# Nanobody mutations against the D-alanyl-D-alanine carboxypeptidase VanY

VanY target sequence: MDRAPEGKWIEKNAWKYGFILRYPSDKTDVTGIQYEPWHIRYVGLPHSTIMQKMNLALEEYLNYLKEEESISASIEGKKYTMSYYRFFQNKTMDVEIPLNEFREISVNNMDGVIMTTSS

Starting nanobody, numbered sequentially along the chain: QVQLVESGGGPVEAGGSLRLSCAASGRTKGLAQMAWFRQAPGKEREFLSVLLVVNGPASIADSVKGRFTMSRDPAKITVYLQMNGLKPEDTAVYYCAARRTLILDGGYTEDQFDDWGQGTQVTVSS

This is the structural model for those sequences.
Amino acid sequence: MDRAPEGKWIEKNAWKYGFILRYPSDKTDVTGIQYEPWHIRYVGLPHSTIMQKMNLALEEYLNYLKEEESISASIEGKKYTMSYYRFFQNKTMDVEIPLNEFREISVNNMDGVIMTTSS
Amino acid sequence: QVQLVESGGGPVEAGGSLRLSCAASGRTKGLAQMAWFRQAPGKEREFLSVLLVVNGPASIADSVKGRFTMSRDPAKITVYLQMNGLKPEDTAVYYCAARRTLILDGGYTEDQFDDWGQGTQVTVSS
Repeated sequence: MDRAPEGKWIEKNAWKYGFILRYPSDKTDVTGIQYEPWHIRYVGLPHSTIMQKMNLALEEYLNYLKEEESISASIEGKKYTMSYYRFFQNKTMDVEIPLNEFREISVNNMDGVIMTTSS
Repeated sequence: QVQLVESGGGPVEAGGSLRLSCAASGRTKGLAQMAWFRQAPGKEREFLSVLLVVNGPASIADSVKGRFTMSRDPAKITVYLQMNGLKPEDTAVYYCAARRTLILDGGYTEDQFDDWGQGTQVTVSS
């Protein structure tokens, strides 16, 4: 009984610390991987919060960013802008970082980088 | 800029049902959330529901939970409000609204939405 509440706490709370469940049971058709409850992956804030609240697997979230090219979110009063830059479009990227954060995410079938800025 | 057009309003008898639609057109790229509000005569706009345009569940105001359901058309930027068990108190102008910033920790007041439709009248007779 103690293990079940602890496991549920991790699943319900890990996203608050930048982690996701990498292969959820309801996303097998998207990830191509069976449910792996032990497989937790760090993606950072605000990404883990967005994916949790939108019920998106990593593949879905990355495609969403790629299609939108830029999204904004407000989480606990803090504003984030996530921008997708296609790696192919510019082999050397000079990125002006007006804010305090740059993040890089690498996944299968992705050809770009994600910059996250906050204010 | 985005244009929001509501439809599906009209007269209905108490206990009846209506389905409202809101179609978004124009600059729809970057829309994050769409919502339904209503405004009864002499009252402020009341939040009813909001959903994430891409994916995820709808949030429904407690006052209409169990009677109203919000959904989206996966093929286009269109949201629906299914209203069941209508009461004369539900008589109002129903508005569709949209915003481009994801607000995931509340934020259901009208000043948090950027774009608004013209509204559709729902009149529930007793």

Every structure and outcome here is computed, so a change in affinity is a prediction and never a measurement.

## Round 1: L104K

What happens when CDR3 of the starting design takes L104K? Predicted affinity decreases sharply. The binder's leucine rests against I50 and K53 on a target helix, whereas the lysine variant has no reliable placement. A positive charge probably suits neither the hydrophobic I50 nor the positive K53.

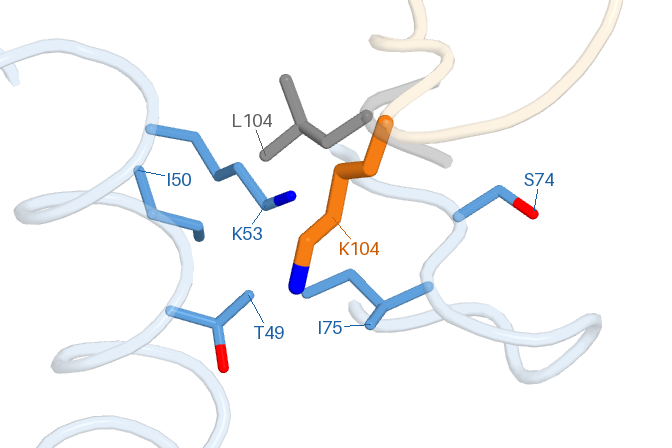
L104K laid onto the earlier design's pose near target T49, I50, K53, S74 and I75, with the old side chain gray, the new one orange and target residues blue. Only one of the repeated predictions is pictured each time, with dashes for its possible hydrogen bonds; the text counts only contacts that most of the models share.

## Round 2: K29L and T101K

How does the binder fare with K29L in CDR1 and T101K in CDR3? Predicted affinity decreases steeply, and the pose becomes uncertain. In the incumbent, the best design so far, K29 touches target E68 and forms a salt bridge with E69, while T101 lies against S72 and A73 on a target strand. Leucine cannot form that bridge, and lysine may fit the strand poorly, but their effects cannot be separated.

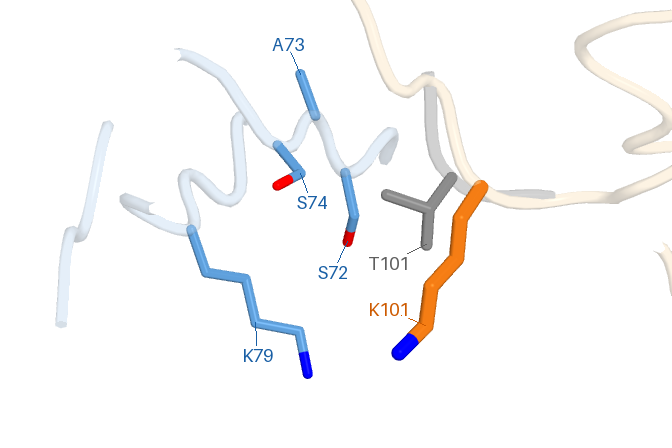
T101K beside target S72, A73, S74 and K79.

## Round 3: G56F and D105N

What follows from G56F in CDR2 together with D105N in CDR3? There is a large decrease in predicted affinity, with no dependable pose. The binder's G56 only grazes target M54, while D105 contacts target I75 and hydrogen-bonds to the E76 backbone. Replacing a flexible glycine with a bulky ring could disturb CDR2, though the lost charge at 105 may also matter.

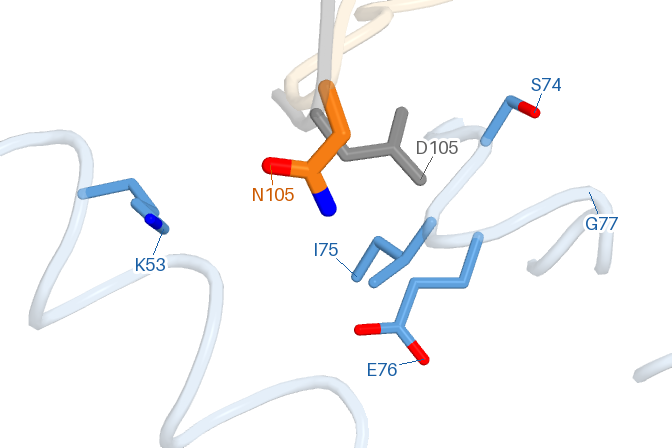
D105N with target K53, S74, I75, E76 and G77.

## Round 4: K29H and R100Q

Where do K29H and the CDR3 mutation R100Q leave the design? Predicted affinity decreases. Histidine only brushes target E68 and lacks lysine's salt bridge to E69, and glutamine gives up arginine's faint contact with target S72. Elsewhere, binder D105 gains packing with target E76, while binder N55 loses it with target L56. Removing positive charge near an acidic patch is a possible cause, but neither mutation is isolated.

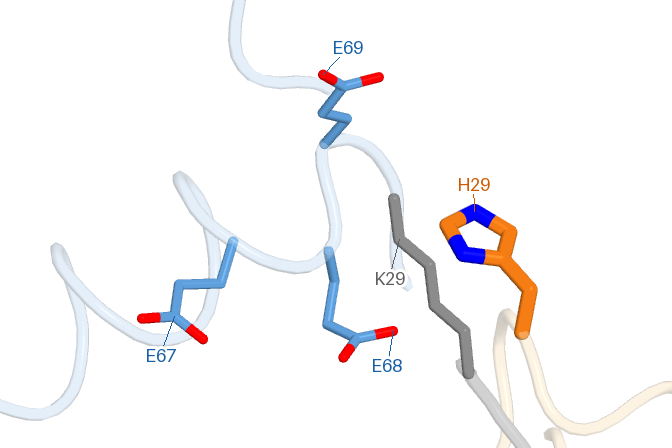
K29H near target E67, E68 and E69.

## Round 5: K29Y

What does K29Y do on its own? Predicted affinity decreases greatly, and the variant cannot be placed with confidence. Tyrosine cannot reproduce the salt bridge to target E69, and its ring may sit badly beside E68 at the end of the helix. Either could explain the result in this incumbent, without showing that position 29 always needs a positive charge.

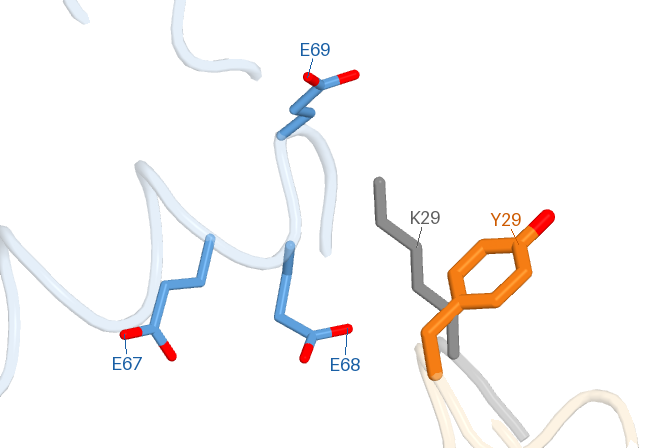
K29Y alongside target E67, E68 and E69.

## Round 6: L104Y

How does an aromatic residue, L104Y, compare with the incumbent's leucine? It brings a large decrease in predicted affinity and leaves the binding mode unresolved. Since lysine does the same, the site by target I50 and K53 seems to prefer a compact, nonpolar side chain over a charged or bulky one.

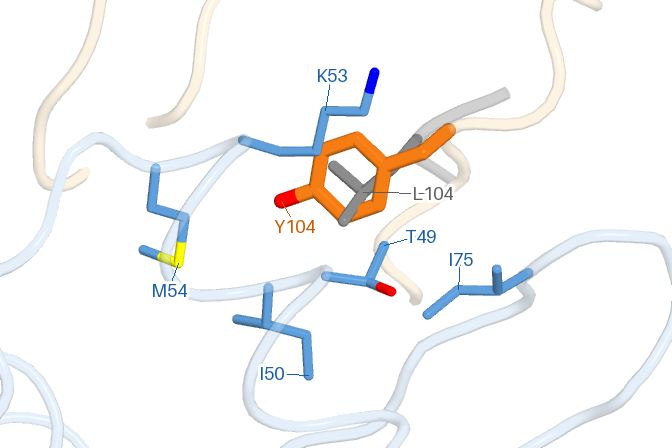
L104Y among target T49, I50, K53, M54 and I75.

## Round 7: G56P and P57L

What if G56P and P57L shift the CDR2 proline back one position? Predicted affinity increases, and this variant becomes the incumbent. Binder position 56 loses its faint contact with target M54. At 57, proline skims only target K53, whereas leucine lightly reaches target K53, M54 and N55. Meanwhile, binder L104 loses its packing with target I50, and D105 with I75. These contacts do not readily explain the gain, which might involve the loop's shape.

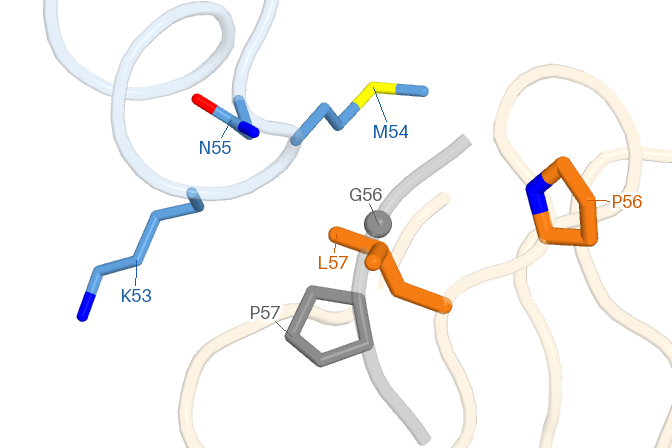
P57L and G56P with target K53, M54 and N55.

## Round 8: L102I and D105Q

How do L102I and D105Q, both in CDR3, affect the new incumbent? Predicted affinity decreases drastically, and no trustworthy pose emerges. Binder L102 nestles against target M54 and A73 and pairs its backbone with S72 and S74, while D105 bonds to the target's E76 backbone. Isoleucine branches closer to the backbone and may fit differently, and the longer glutamine may misplace the hydrogen bond. Either could be responsible.

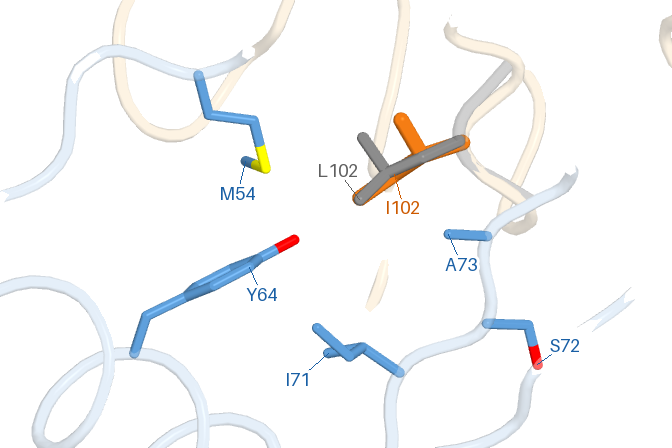
L102I near target M54, Y64, I71, S72 and A73.

## Round 9: T101L and D105N

What is the effect of pairing T101L with D105N? Predicted affinity decreases. Leucine covers target S72, A73 and S74 just as threonine does. Asparagine keeps the bond to the target's E76 backbone and adds contact with I75, and binder L104 regains target I50. The contacts do not account for the decline, so extra contact alone is no assurance of a better prediction.

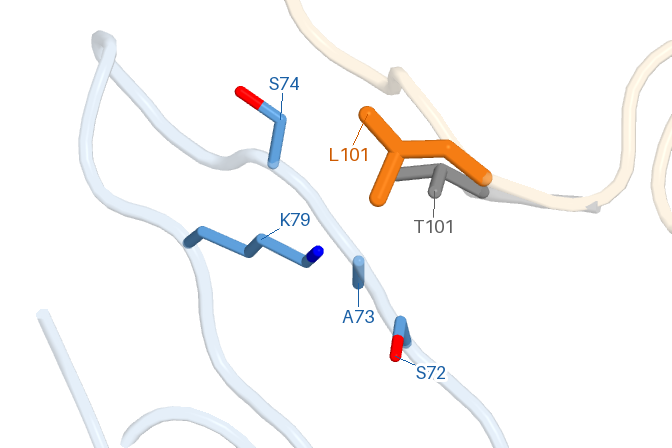
T101L beside target S72, A73, S74 and K79.

## Round 10: L57V and D105E

What comes of shortening one side chain with L57V and lengthening another with D105E? The decrease in predicted affinity is large. Valine loses leucine's light contacts with target K53, M54 and N55, although binder V54 gains contact with target M54. Glutamate loses aspartate's bond to the target's E76 backbone and brings its negative charge close to that acidic residue. Repulsion is a plausible cause, though the shorter residue at 57 may contribute.

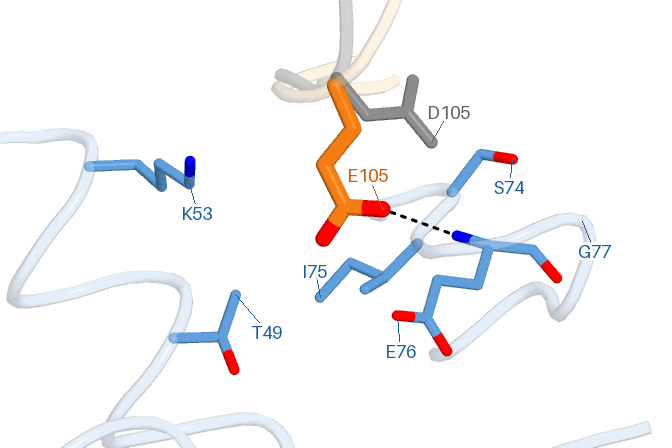
D105E with target T49, K53, S74, I75, E76 and G77.

## Round 11: L52F

How does CDR2 respond to L52F? Predicted affinity increases, and the mutation is carried forward. Leucine contacts only target M54, while phenylalanine spans K53 and M54. Binder L104 also gains packing with target I50 and I75. The broad ring probably covers the methionine and the hydrocarbon stem of the lysine more fully, and as the sole mutation it earns the credit.

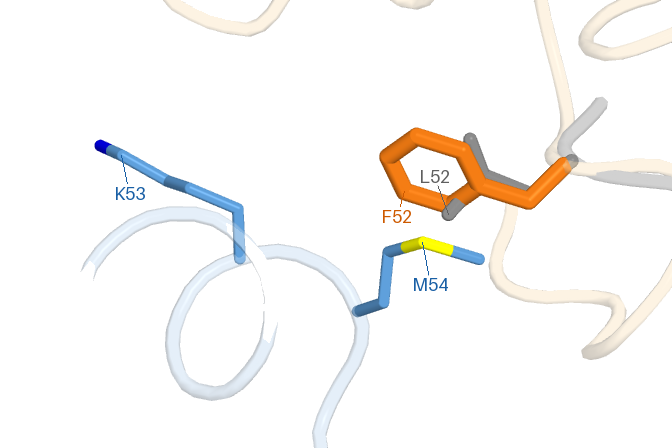
L52F next to target K53 and M54.

## Round 12: V54Y and P56G

What results from V54Y combined with P56G, which restores the original glycine? Predicted affinity increases, making this the incumbent. Valine contacts target Y64, whereas tyrosine lies against target M54, L56 and Y64 and hydrogen-bonds to N63 and the backbones of E60 and Y64. Binder N55 loses contact with target L56, and binder position 56 has no stable contact either way. A ring with a polar tip seems well suited to this mixed surface, although glycine's flexibility may share the credit.

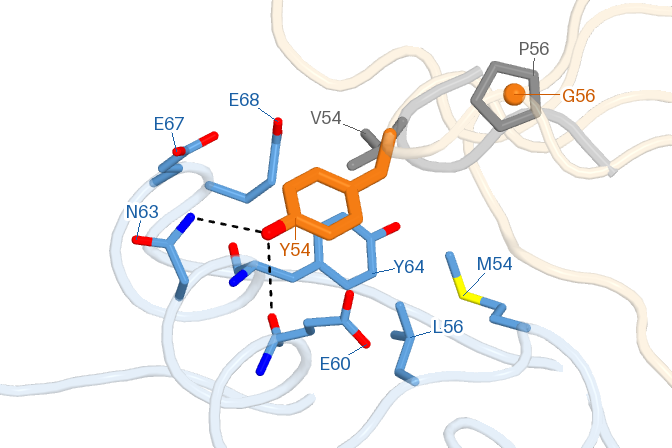
V54Y and P56G with target M54, L56, E60, N63, Y64, E67 and E68.

## Round 13: N55F and L102V

How do the binder mutations N55F and L102V work out together? Predicted affinity decreases heavily. Phenylalanine trades asparagine's bond to the target's M54 backbone for contact with M54, L56 and Y64. Binder Y54 leaves target M54 and L56 for E67 and E68, and binder F52 loses target K53. Valine at 102 keeps the backbone pairing and the contact with target A73, but no longer reaches M54. The new ring may displace Y54, and the shorter valine may leave a gap.

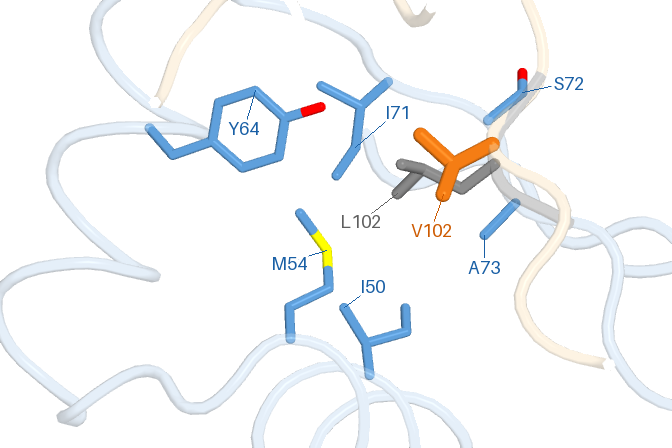
L102V near target I50, M54, Y64, I71, S72 and A73.

## Round 14: K29R

What does K29R, which keeps the positive charge, do? Predicted affinity is about unchanged, and the incumbent stays. In this incumbent, K29 has no salt bridge and merely skims target E67, E68 and E69. Arginine grazes only E68, suggesting that position 29 now lies at the margin of the interface.

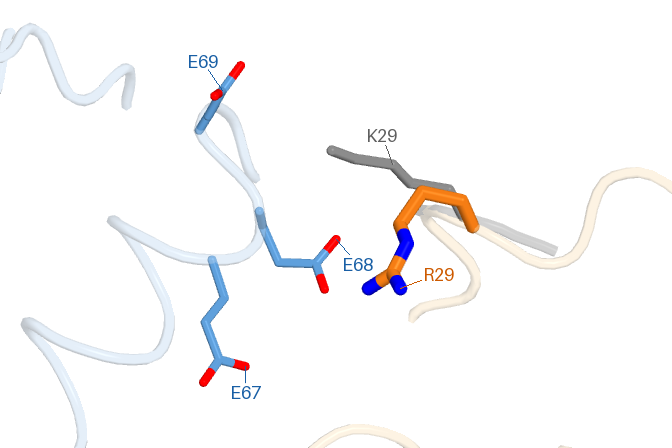
K29R near target E67, E68 and E69.

## Round 15: K29E and I103L

And if K29E reverses the charge, alongside I103L in CDR3? Predicted affinity holds roughly steady. Glutamate makes no lasting target contact, and leucine brushes target S74 as isoleucine does. Binder Y54 loses its bond to the target's E60 backbone. Tolerance of an acid here suggests that the charge at 29 matters little in this incumbent.

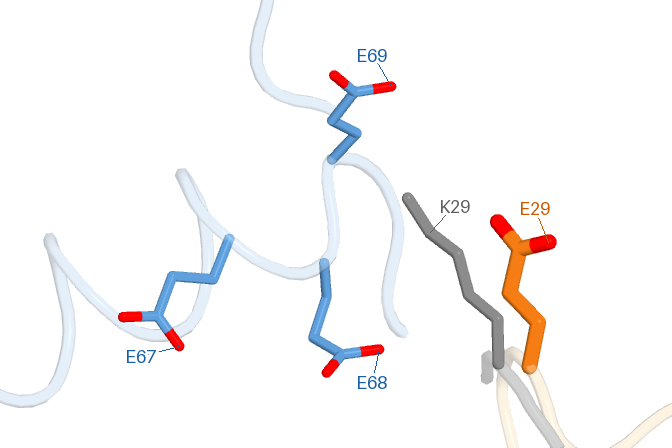
K29E with target E67, E68 and E69.

## Round 16: K29R and A58P

How does K29R fare with A58P in CDR2? There is no clear change in predicted affinity. Arginine replaces lysine's glancing contacts with a hydrogen bond to the target's E67 backbone, perhaps too exposed to water to add much. Neither alanine nor proline at binder position 58 engages the target consistently.

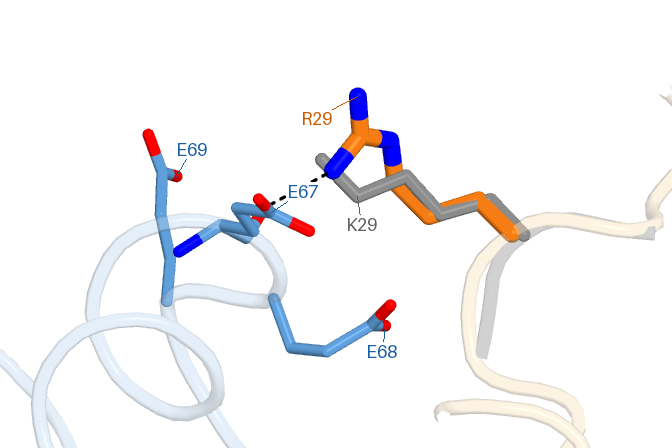
K29R alongside target E67, E68 and E69.

## Round 17: K29R and R100H

What about K29R together with R100H? Predicted affinity stays about level. Arginine at 29 makes no persistent target contact, and histidine at 100 grazes target S72 as the original arginine does. Binder Y54 loses its packing with target L56 and its bonds to N63 and the E60 backbone, so those interactions may be individually dispensable.

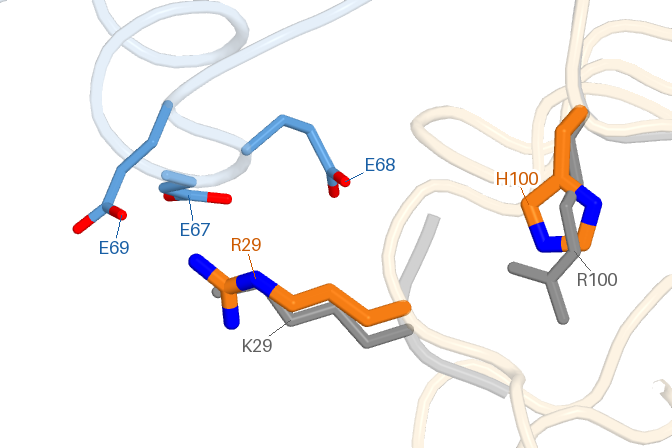
K29R and R100H, with target E67, E68 and E69 drawn.

## Round 18: L102R and L104W

What happens when L102R and L104W enlarge both CDR3 leucines? Predicted affinity decreases sharply. Arginine loses target M54 but keeps A73, touches I71, and hydrogen-bonds to Y64 and the backbones of S72 and S74. Tryptophan keeps target I50, K53 and I75, loses T49, and gains a backbone bond with S74. Binder T101 loses target S72, and Y54 loses its bonds to target E60 and N63. Placing charge and bulk in largely nonpolar sites may outweigh the new bonds, though neither mutation can be singled out.

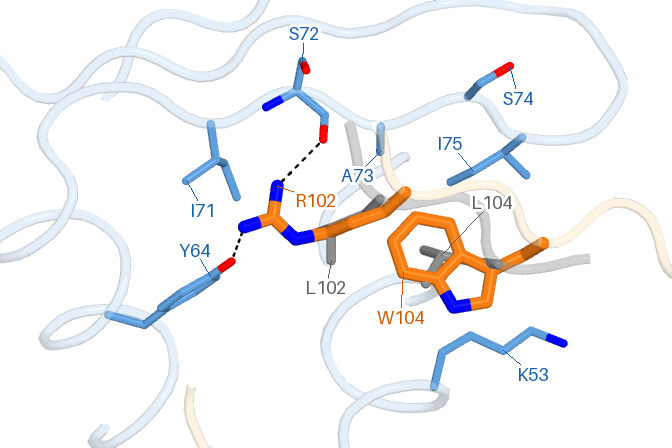
L102R and L104W among target K53, Y64, I71, S72, A73, S74 and I75.

## The final design

The best design overall comes from round 12 and differs from the start by L52F, V54Y and P57L. Its modelled interface is confident, and its predicted affinity is far higher than the starting design's.

Final nanobody sequence: QVQLVESGGGPVEAGGSLRLSCAASGRTKGLAQMAWFRQAPGKEREFLSVLFVYNGLASIADSVKGRFTMSRDPAKITVYLQMNGLKPEDTAVYYCAARRTLILDGGYTEDQFDDWGQGTQVTVSS

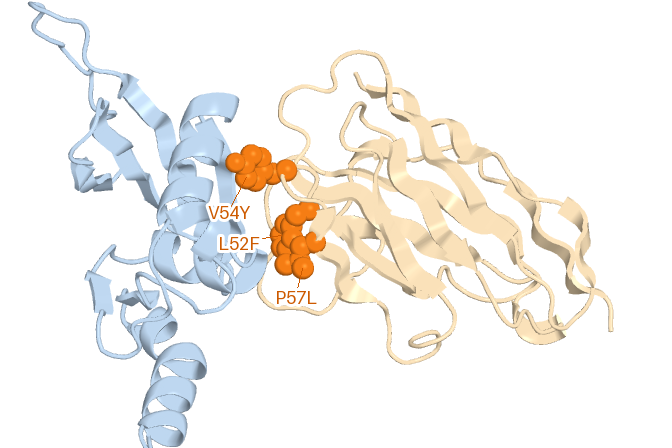
The whole final complex, with the target pale blue, the binder pale orange and side chains that differ from the start as orange spheres.

## What VanY wants from a binder

The predictions favor nonpolar cover around target M54. In CDR2, that means phenylalanine at 52 over target K53 and M54, tyrosine at 54 between target M54, L56 and Y64, and leucine at 57. Binder N55 adds a polar link to the M54 backbone. Of these, only F52 is tested alone.

In CDR3, they favor keeping the small T101 along the target strand, L102 against target M54 and A73 with its backbone paired to S72 and S74, and L104 among target T49, I50, K53 and I75. The short D105 bonds to the target's E76 backbone. Binder positions 29, 58, 100 and 103 appear tolerant in the final design, although the starting design is sensitive at 29.

The predictions argue most directly against charge or aromatic bulk at 104. With less certainty, because the mutations come in pairs, they also disfavor replacing L102, enlarging T101, adding rings at binder positions 55 or 56, and altering D105, especially by extending its acid toward target E76.